An arginine on an exposed helix of the target, a bacterial stress responsive protein, marked the site addressed by this 83-residue minibinder. Arginine offers a partner both a charged tip for hydrogen bonds and a long aliphatic stem to lean on.

Target sequence: MIVHVVLFTFSERADAEEARARLLTMSGKIPGLVSVEAGLDVTRSARSYDLALITRHTSKEALDAYQTHPVHVEVATFIRERMTGAAAVDFEAEAQS

Starting binder: GLSEEEKELIKALNIAEILIDYVKKNGEESIKDKKLSKALLRAAAPIMYFAYYLGDYKFSEENKARLAKAKKFFDKFLEDNPI

A model of the two together, with the target as the first chain:
């Protein structure tokens, strides 16, 4: 199980809200995408980002396929055009056993 | 005439091929430029869409070959520049 975590910043809060909504629409549409979680920051401190994405993928190969899948590319294009920054971590987690 | 879907494919291919040729001439380091990287990502969206759903369309063999070549470039670009 691969966990893909991305934090985003935006100039406009409304863009972060729409990005969250679009990210959530990917659920159930991409092979090997186990789950999609997206949430707006509630602390709003100096070190806070604006939006977090957490996706889970069955394998590294599934994560690679997700990156090129047209459903994801459409959402990523929207976000890339509007975001001001991002940071990411991809890590291996155990499937529930 | 051509279907509306094939007209859209041709528009996407024309743009994609210009950007791909630019990268080939200037080297892959040119992708670090923010304006080019954004243009490449925007160009990739319709290419990946048509490539994934190719079986749903009746495109000419010439345009299918163009699409396959562009898809190969964007697979690498998207893998190397994750979003």
């Amino acid at each position: 199980m691969i966990v893909h975590v991305v934090l985003f910043t935006f100039s406009e809060r409304a863009d972060a809200e729409e990005a969250r909504a679009r990210l959530l629409t990917m659920s159930g549409k991409i092979p090997g995408l186990v789950s999609v979680e997206a949430g707006l920051d509630v602390t709003r401190s100096a070190r806070s980002y604006d939006l977090a994405l957490i996706t889970r993928h069955t394998s590294k190969e599934a994560l690679d396929a997700y990156q090129t899948h047209p459903v994801h590319v459409e959402v990523a294009t929207f976000i890339r055009e509007r975001m001001t920054g991002a940071a990411a971590v991809d890590f291996e987690a155990e499937a529930q056993s | 005439g051509l279907s509306e879907e094939e007209k859209e494919l041709i528009k996407a291919l024309n743009i994609a091929e210009i950007l791909i040729d630019y990268v080939k001439k200037n080297g892959e380091e040119s992708i670090k430029d923010k304006k080019l990287s954004k243009a490449l990502l925007r160009a990739a969206a319709p290419i990946m869409y048509f490539a994934y759903y190719l079986g749903d369309y009746k495109f000419s063999e010439e345009n299918k070959a163009r699409l396959a070549k562009a898809k190969k470039f964007f697979d690498k670009f998207l893998e190397d520049n994750p979003i």

All structures and changes in binding described here were computed, and none was measured.

In the starting design, that arginine, Arg80, met the binder's Leu41 on helix 3 and its tail residues Pro82 and Ile83. The binder's Arg42 formed a salt bridge with target Glu81, while its Met48, Tyr49, Tyr52 and Leu78 covered the target from Thr68 to Pro70. Each mutant was made from the best design so far and compared with it.

With lysine in place of the binder's Glu79, on helix 4, computed binding went up sharply. The glutamate had made no lasting contact, whereas the lysine just reached target Asp64. Elsewhere, binder Ser37 gained a hydrogen bond to target Arg80, Pro82 lost its own, and helix 3 added packing against target Ala76 and Thr77. Exchanging a negative charge for a positive one near an aspartate probably turned repulsion into attraction. The edit was kept.

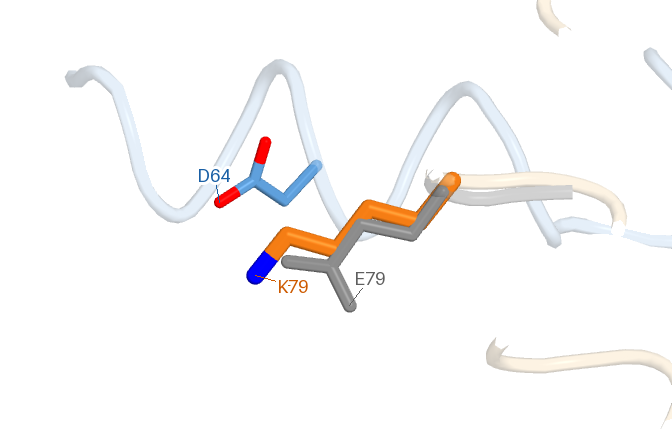
Lysine (orange) in place of Glu79 (gray), with the target's Asp64 in blue. The close-ups each come from a single predicted structure, whose polar contacts are dashed; some don't hold up in repeat predictions, and the text doesn't count them.

Tyrosine in place of Pro82, in the binder's tail, sent computed binding down. The proline had only grazed target Gln67 and Arg80, while the tyrosine lay against His4, Gln67 and His72 and made a backbone hydrogen bond to Arg80. However, binder helix 3 lost contacts with target Arg80 and Ala76, which may have outweighed the gains. Proline stayed.

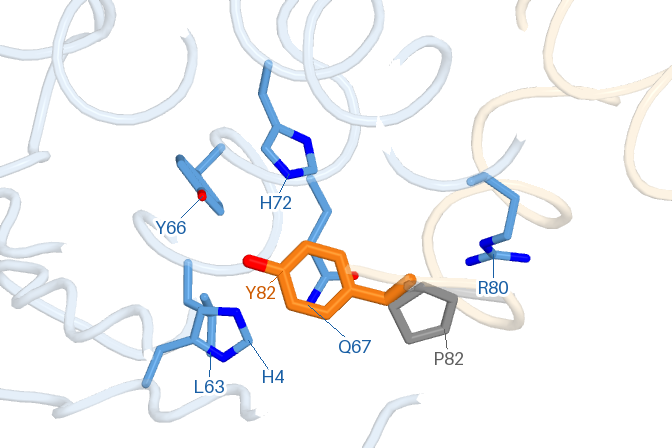
Tyrosine in place of Pro82, near target His4, Gln67, His72 and Arg80.

Computed binding went up with tyrosine in place of Leu41 on binder helix 3. The leucine had rested on target Ala76, Thr77 and Arg80. The tyrosine kept Ala76, Arg80 and the backbone hydrogen bond to Thr77, though both it and binder Arg42 lost packing on Thr77. These contacts did not explain the gain, but a flat ring may suit the arginine better than a branched chain does. This mutant became the best design so far.

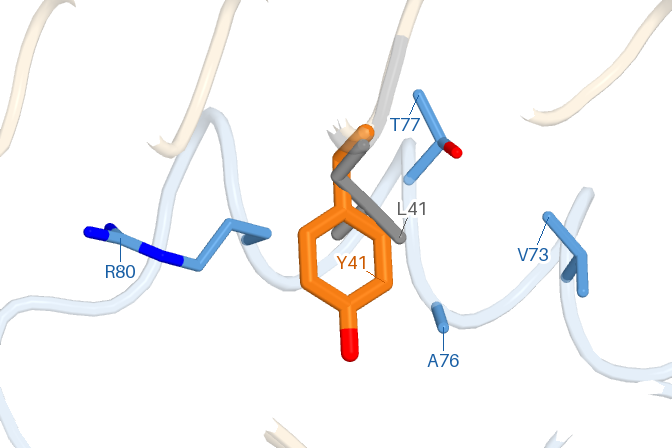
Tyrosine in place of Leu41, facing target Val73, Ala76, Thr77 and Arg80.

Glutamine in place of Leu78, on binder helix 4, drove computed binding far down. The leucine had sat against target Thr68 and Val73. The mutant could not be placed reliably on the target, so its contacts remained unknown. A polar amide was plausibly a poor match for the methyl groups of that patch, and leucine was retained.

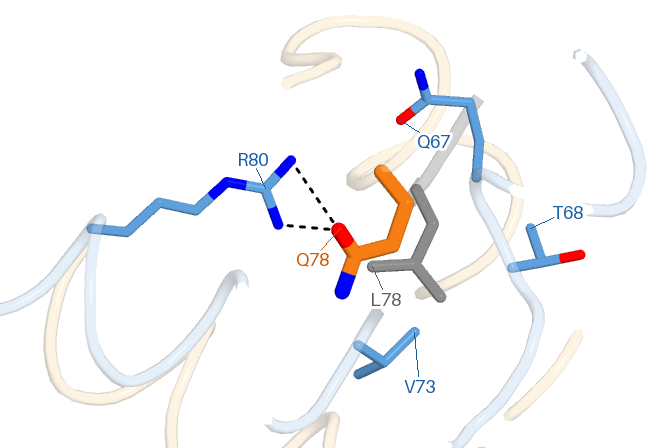
Glutamine in place of Leu78, with target Gln67, Thr68, Val73 and Arg80.

At the binder's C-terminus, tyrosine in place of Ile83 lowered computed binding. The isoleucine had nestled among target Phe8, Ala76, Ile79, Arg80 and Met83. The tyrosine kept most of these neighbours and added hydrogen bonds to His72 and, through the backbone, to Arg80, but no longer packed against the arginine. This largely hydrophobic pocket seemed to prefer a compact aliphatic side chain, and the edit was dropped.

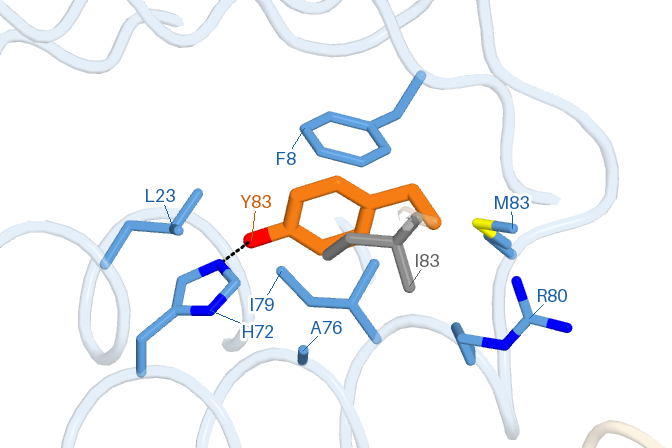
Tyrosine in place of Ile83, among target Phe8, His72, Ala76, Ile79, Arg80 and Met83.

The mutant with tyrosine in place of Lys38, on binder helix 3, showed a large fall in computed binding. The lysine had lain along target Arg80, whereas the tyrosine leaned on Glu81 and hydrogen-bonded to it. Binder Tyr41, Tyr53 and Lys79 each lost packing, although Tyr49 gained some on target Pro70. Removing a positive charge near a glutamate may have added to the cost of that rearrangement. Lys38 stayed.

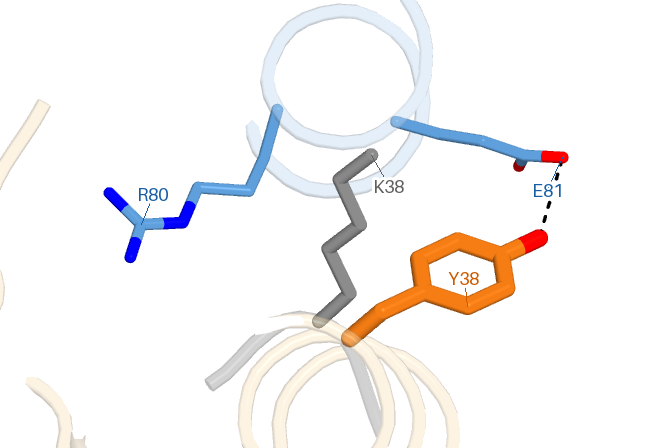
Tyrosine in place of Lys38, beside target Arg80 and Glu81.

Computed binding went down steeply with tyrosine in place of the binder's Lys79. In the best design so far, the lysine rested on target Asp64 and Thr68, and the ring kept only Asp64. New contacts from the binder's tail to target Gln67 and Arg80 did not compensate. Touching the aspartate apparently mattered less than offering it an opposite charge, and the mutant was set aside.

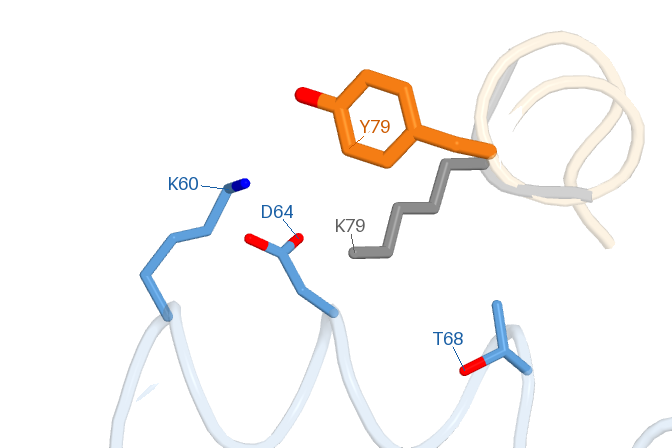
Tyrosine in place of Lys79, with target Lys60, Asp64 and Thr68.

Glycine in place of the same Lys79 brought computed binding down. The position lost all steady contact with the target, while the tail made the same gains as in the tyrosine mutant. This again fitted a role for the positive charge. Glycine cost less than tyrosine, so a bulky ring may have carried a penalty of its own. Lysine remained.

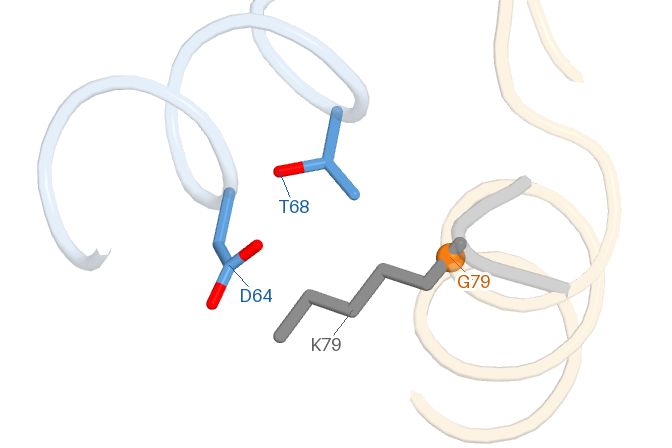
Glycine in place of Lys79, opposite target Asp64 and Thr68.

On binder helix 3, methionine in place of Ser37 raised computed binding. The serine by then only brushed target Arg80, but the longer methionine settled against it, and binder Asn81 and Pro82 gained backbone hydrogen bonds to the same residue. A flexible nonpolar chain can cover an arginine's stem, and here it may have steadied the arginine for the tail. The edit was carried forward with Tyr41 and Lys79.

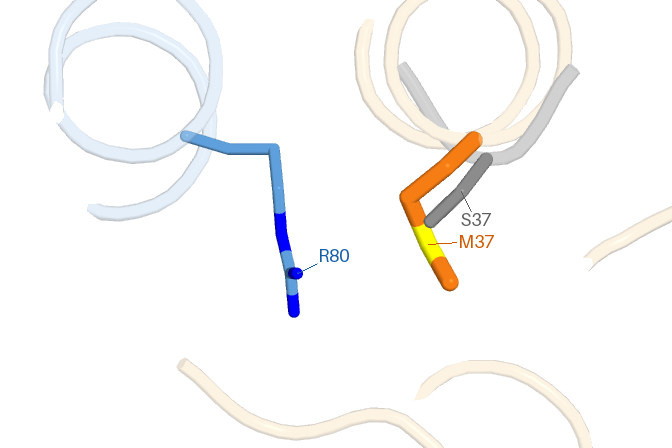
Methionine in place of Ser37, next to target Arg80.

With leucine in place of Asp75 on binder helix 4, computed binding went down. The leucine packed against target Thr68, which the aspartate had hardly reached, but binder Tyr53 came away from target Pro70. The added contact perhaps came at the price of a poorer fit nearby, and aspartate was retained.

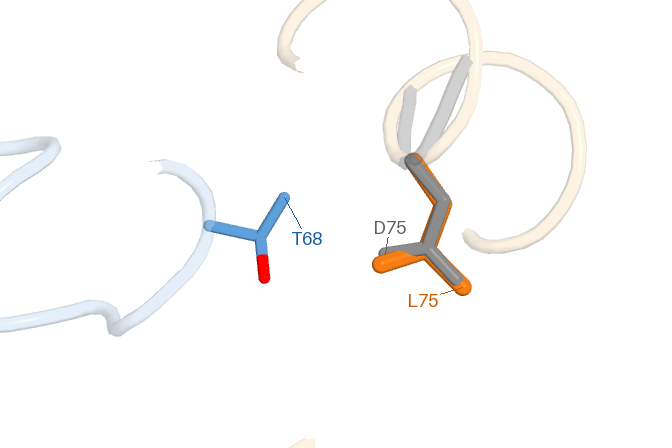
Leucine in place of Asp75, near target Thr68.

Tryptophan in place of the binder's Pro82 took computed binding a long way down. The indole lay on target His4 and Gln67, but the proline's backbone hydrogen bond to Arg80 was gone. Binder Met48 and Tyr53 also left target Pro70, and binder Tyr52 lost its hydrogen bond to target His69. As with tyrosine here, a large ring appeared to win new surface at the expense of helix 3. The edit was discarded.

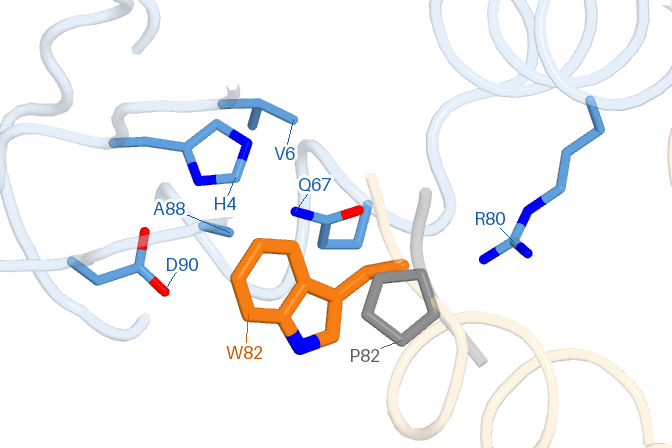
Tryptophan in place of Pro82, with target residues including His4, Val6, Gln67 and Arg80.

Serine in place of Ala44, on binder helix 3, left computed binding about level. Both side chains merely skimmed target Val73. The binder's tail gained contacts with target His4 and Gln67, while its Met48 lost target Pro70. Either small residue seemed to fit, and alanine stayed.

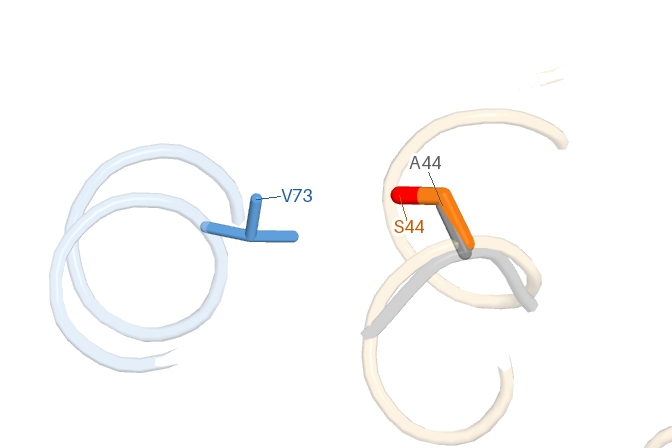
Serine in place of Ala44, beside target Val73.

When leucine was put back in place of the binder's Tyr41, computed binding fell sharply. The leucine held target Thr77 and Arg80, including the backbone hydrogen bond to Thr77, but lacked the tyrosine's contact with Ala76. That loss was unlikely to be the whole reason, since leucine had earlier reached Ala76 and still trailed tyrosine. Both comparisons favored the ring, which was kept.

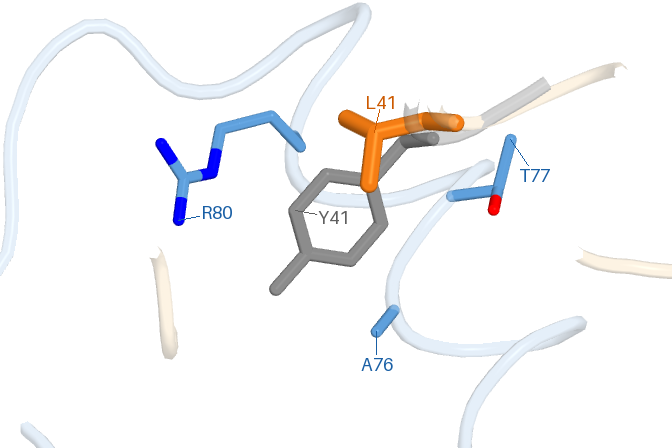
Leucine in place of Tyr41, facing target Ala76, Thr77 and Arg80.

Computed binding was essentially unchanged by aspartate in place of Asn14 on binder helix 1. Neither residue made lasting contact with the target, so the new charge was probably too remote to matter. The edit was not adopted.

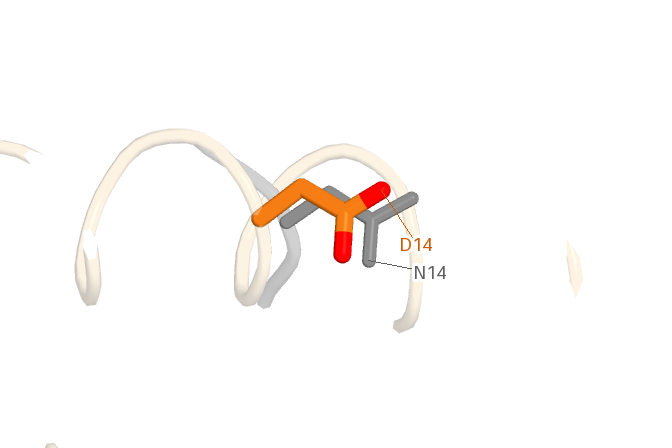
Aspartate in place of Asn14, with no target residue near enough to be drawn.

Valine in place of Tyr53, on binder helix 3, moved computed binding down. The tyrosine had rested on target Pro70, while the shorter valine found no steady partner, and neighbouring Tyr52 lost its hydrogen bond to target His69. Gains by the tail at target His4 and Gln67 did not make up the difference. Aromatic rings stack well on proline, and valine likely lacked the reach. Tyr53 remained.

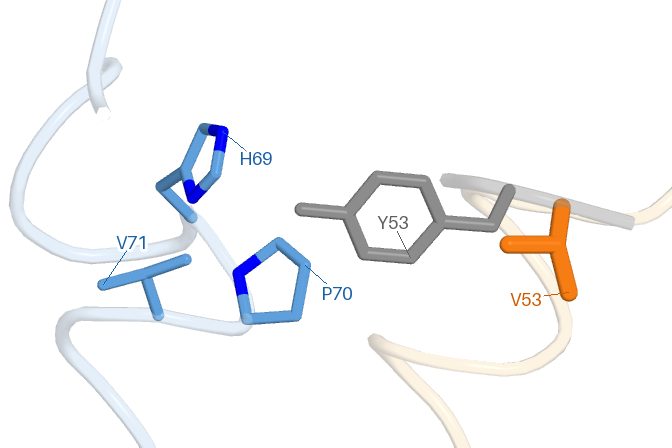
Valine in place of Tyr53, with target His69, Pro70 and Val71.

For the mutant with methionine in place of the binder's Tyr52, computed binding dropped. Methionine still lay against target His69 and Pro70 but did not reproduce the tyrosine's hydrogen bond to His69. Binder Tyr53 slipped off Pro70, while the tail again picked up target His4 and Gln67. The adjacent tyrosines seemed to support each other, as replacing either disturbed the other, and both were kept.

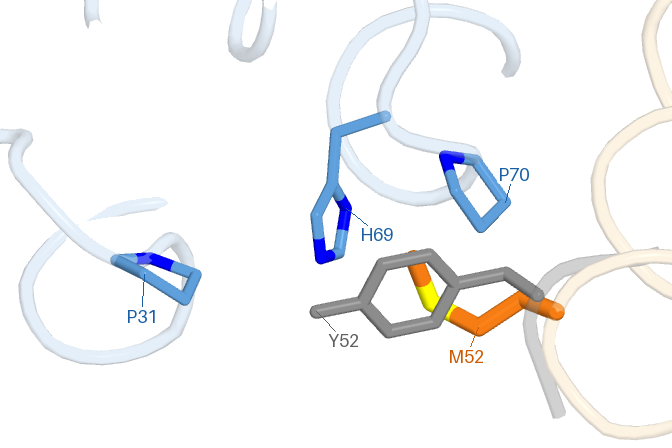
Methionine in place of Tyr52, near target Pro31, His69 and Pro70.

Phenylalanine in place of the binder's Tyr41 made little difference to computed binding. It covered target Ala76, Thr77 and Arg80 as the tyrosine had, with the same backbone hydrogen bond. Elsewhere, binder Lys38, Tyr49 and Pro82 gained contacts as Met48, Tyr52 and Tyr53 lost some. The hydroxyl therefore looked dispensable, although the best design so far kept its tyrosine.

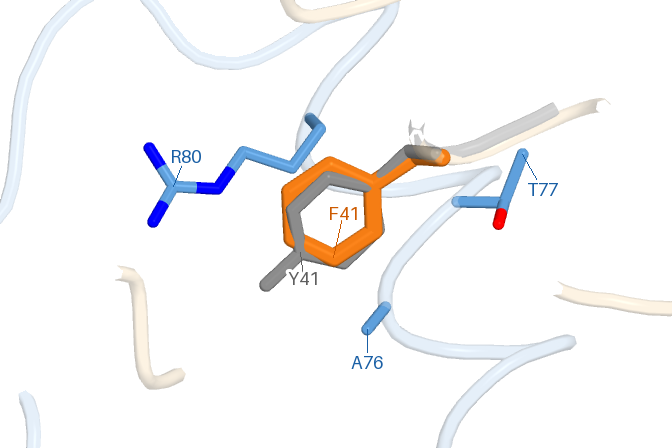
Phenylalanine in place of Tyr41, with target Ala76, Thr77 and Arg80.

With tryptophan in place of the binder's Tyr41, computed binding went down. The indole preserved the tyrosine's contacts and also reached target Val73, so the contacts alone did not account for the decline. The larger ring may have been harder to seat against the target helix. The edit was not kept.

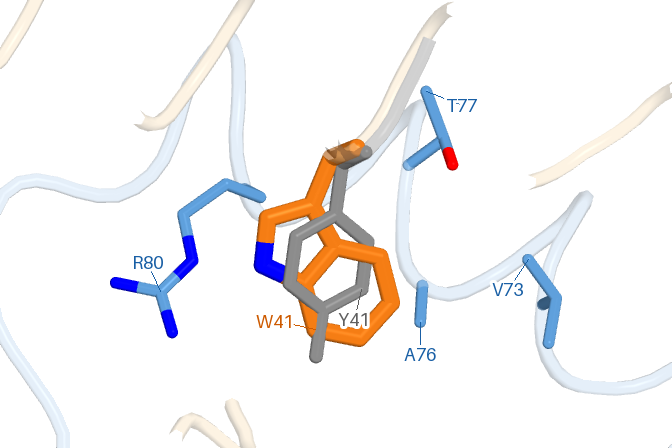
Tryptophan in place of Tyr41, beside target Val73, Ala76, Thr77 and Arg80.

The best design overall carried methionine in place of Ser37, tyrosine in place of Leu41 and lysine in place of Glu79. Its computed binding was far above that of the start, and its interface was predicted with confidence.

Final binder: GLSEEEKELIKALNIAEILIDYVKKNGEESIKDKKLMKALYRAAAPIMYFAYYLGDYKFSEENKARLAKAKKFFDKFLKDNPI

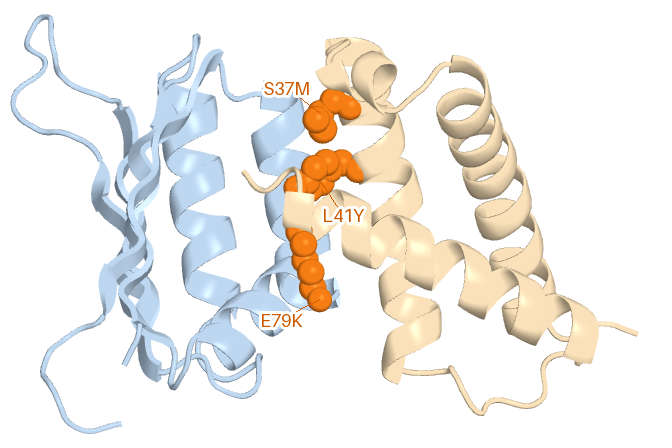
The whole final complex, with the target pale blue, the binder pale orange and the side chains that differ from the start as orange spheres.

The predictions favored a binder that surrounded the target's Arg80, with methionine at binder position 37, a tyrosine or phenylalanine ring at 41, and a tail offering backbone hydrogen bonds. They also favored positive side chains near the target's acids: lysine at 79 for Asp64, and lysine at 38, alongside the unvaried Arg42, for Glu81. The target's nonpolar patches were better served by aliphatic residues, with leucine at 78 on Thr68 and Val73 and isoleucine at 83 in the pocket around Phe8. Tyrosines at 52 and 53 suited the target's His69 and Pro70.

The choices to avoid in the binder, by these predictions, were large rings at 38, 79, 82 and 83, leucine or tryptophan at 41, leucine at 75, a polar amide at 78, and loss of the charge at 79. Added contact at one position was a poor guide to computed binding, especially when helix 3 lost contacts elsewhere.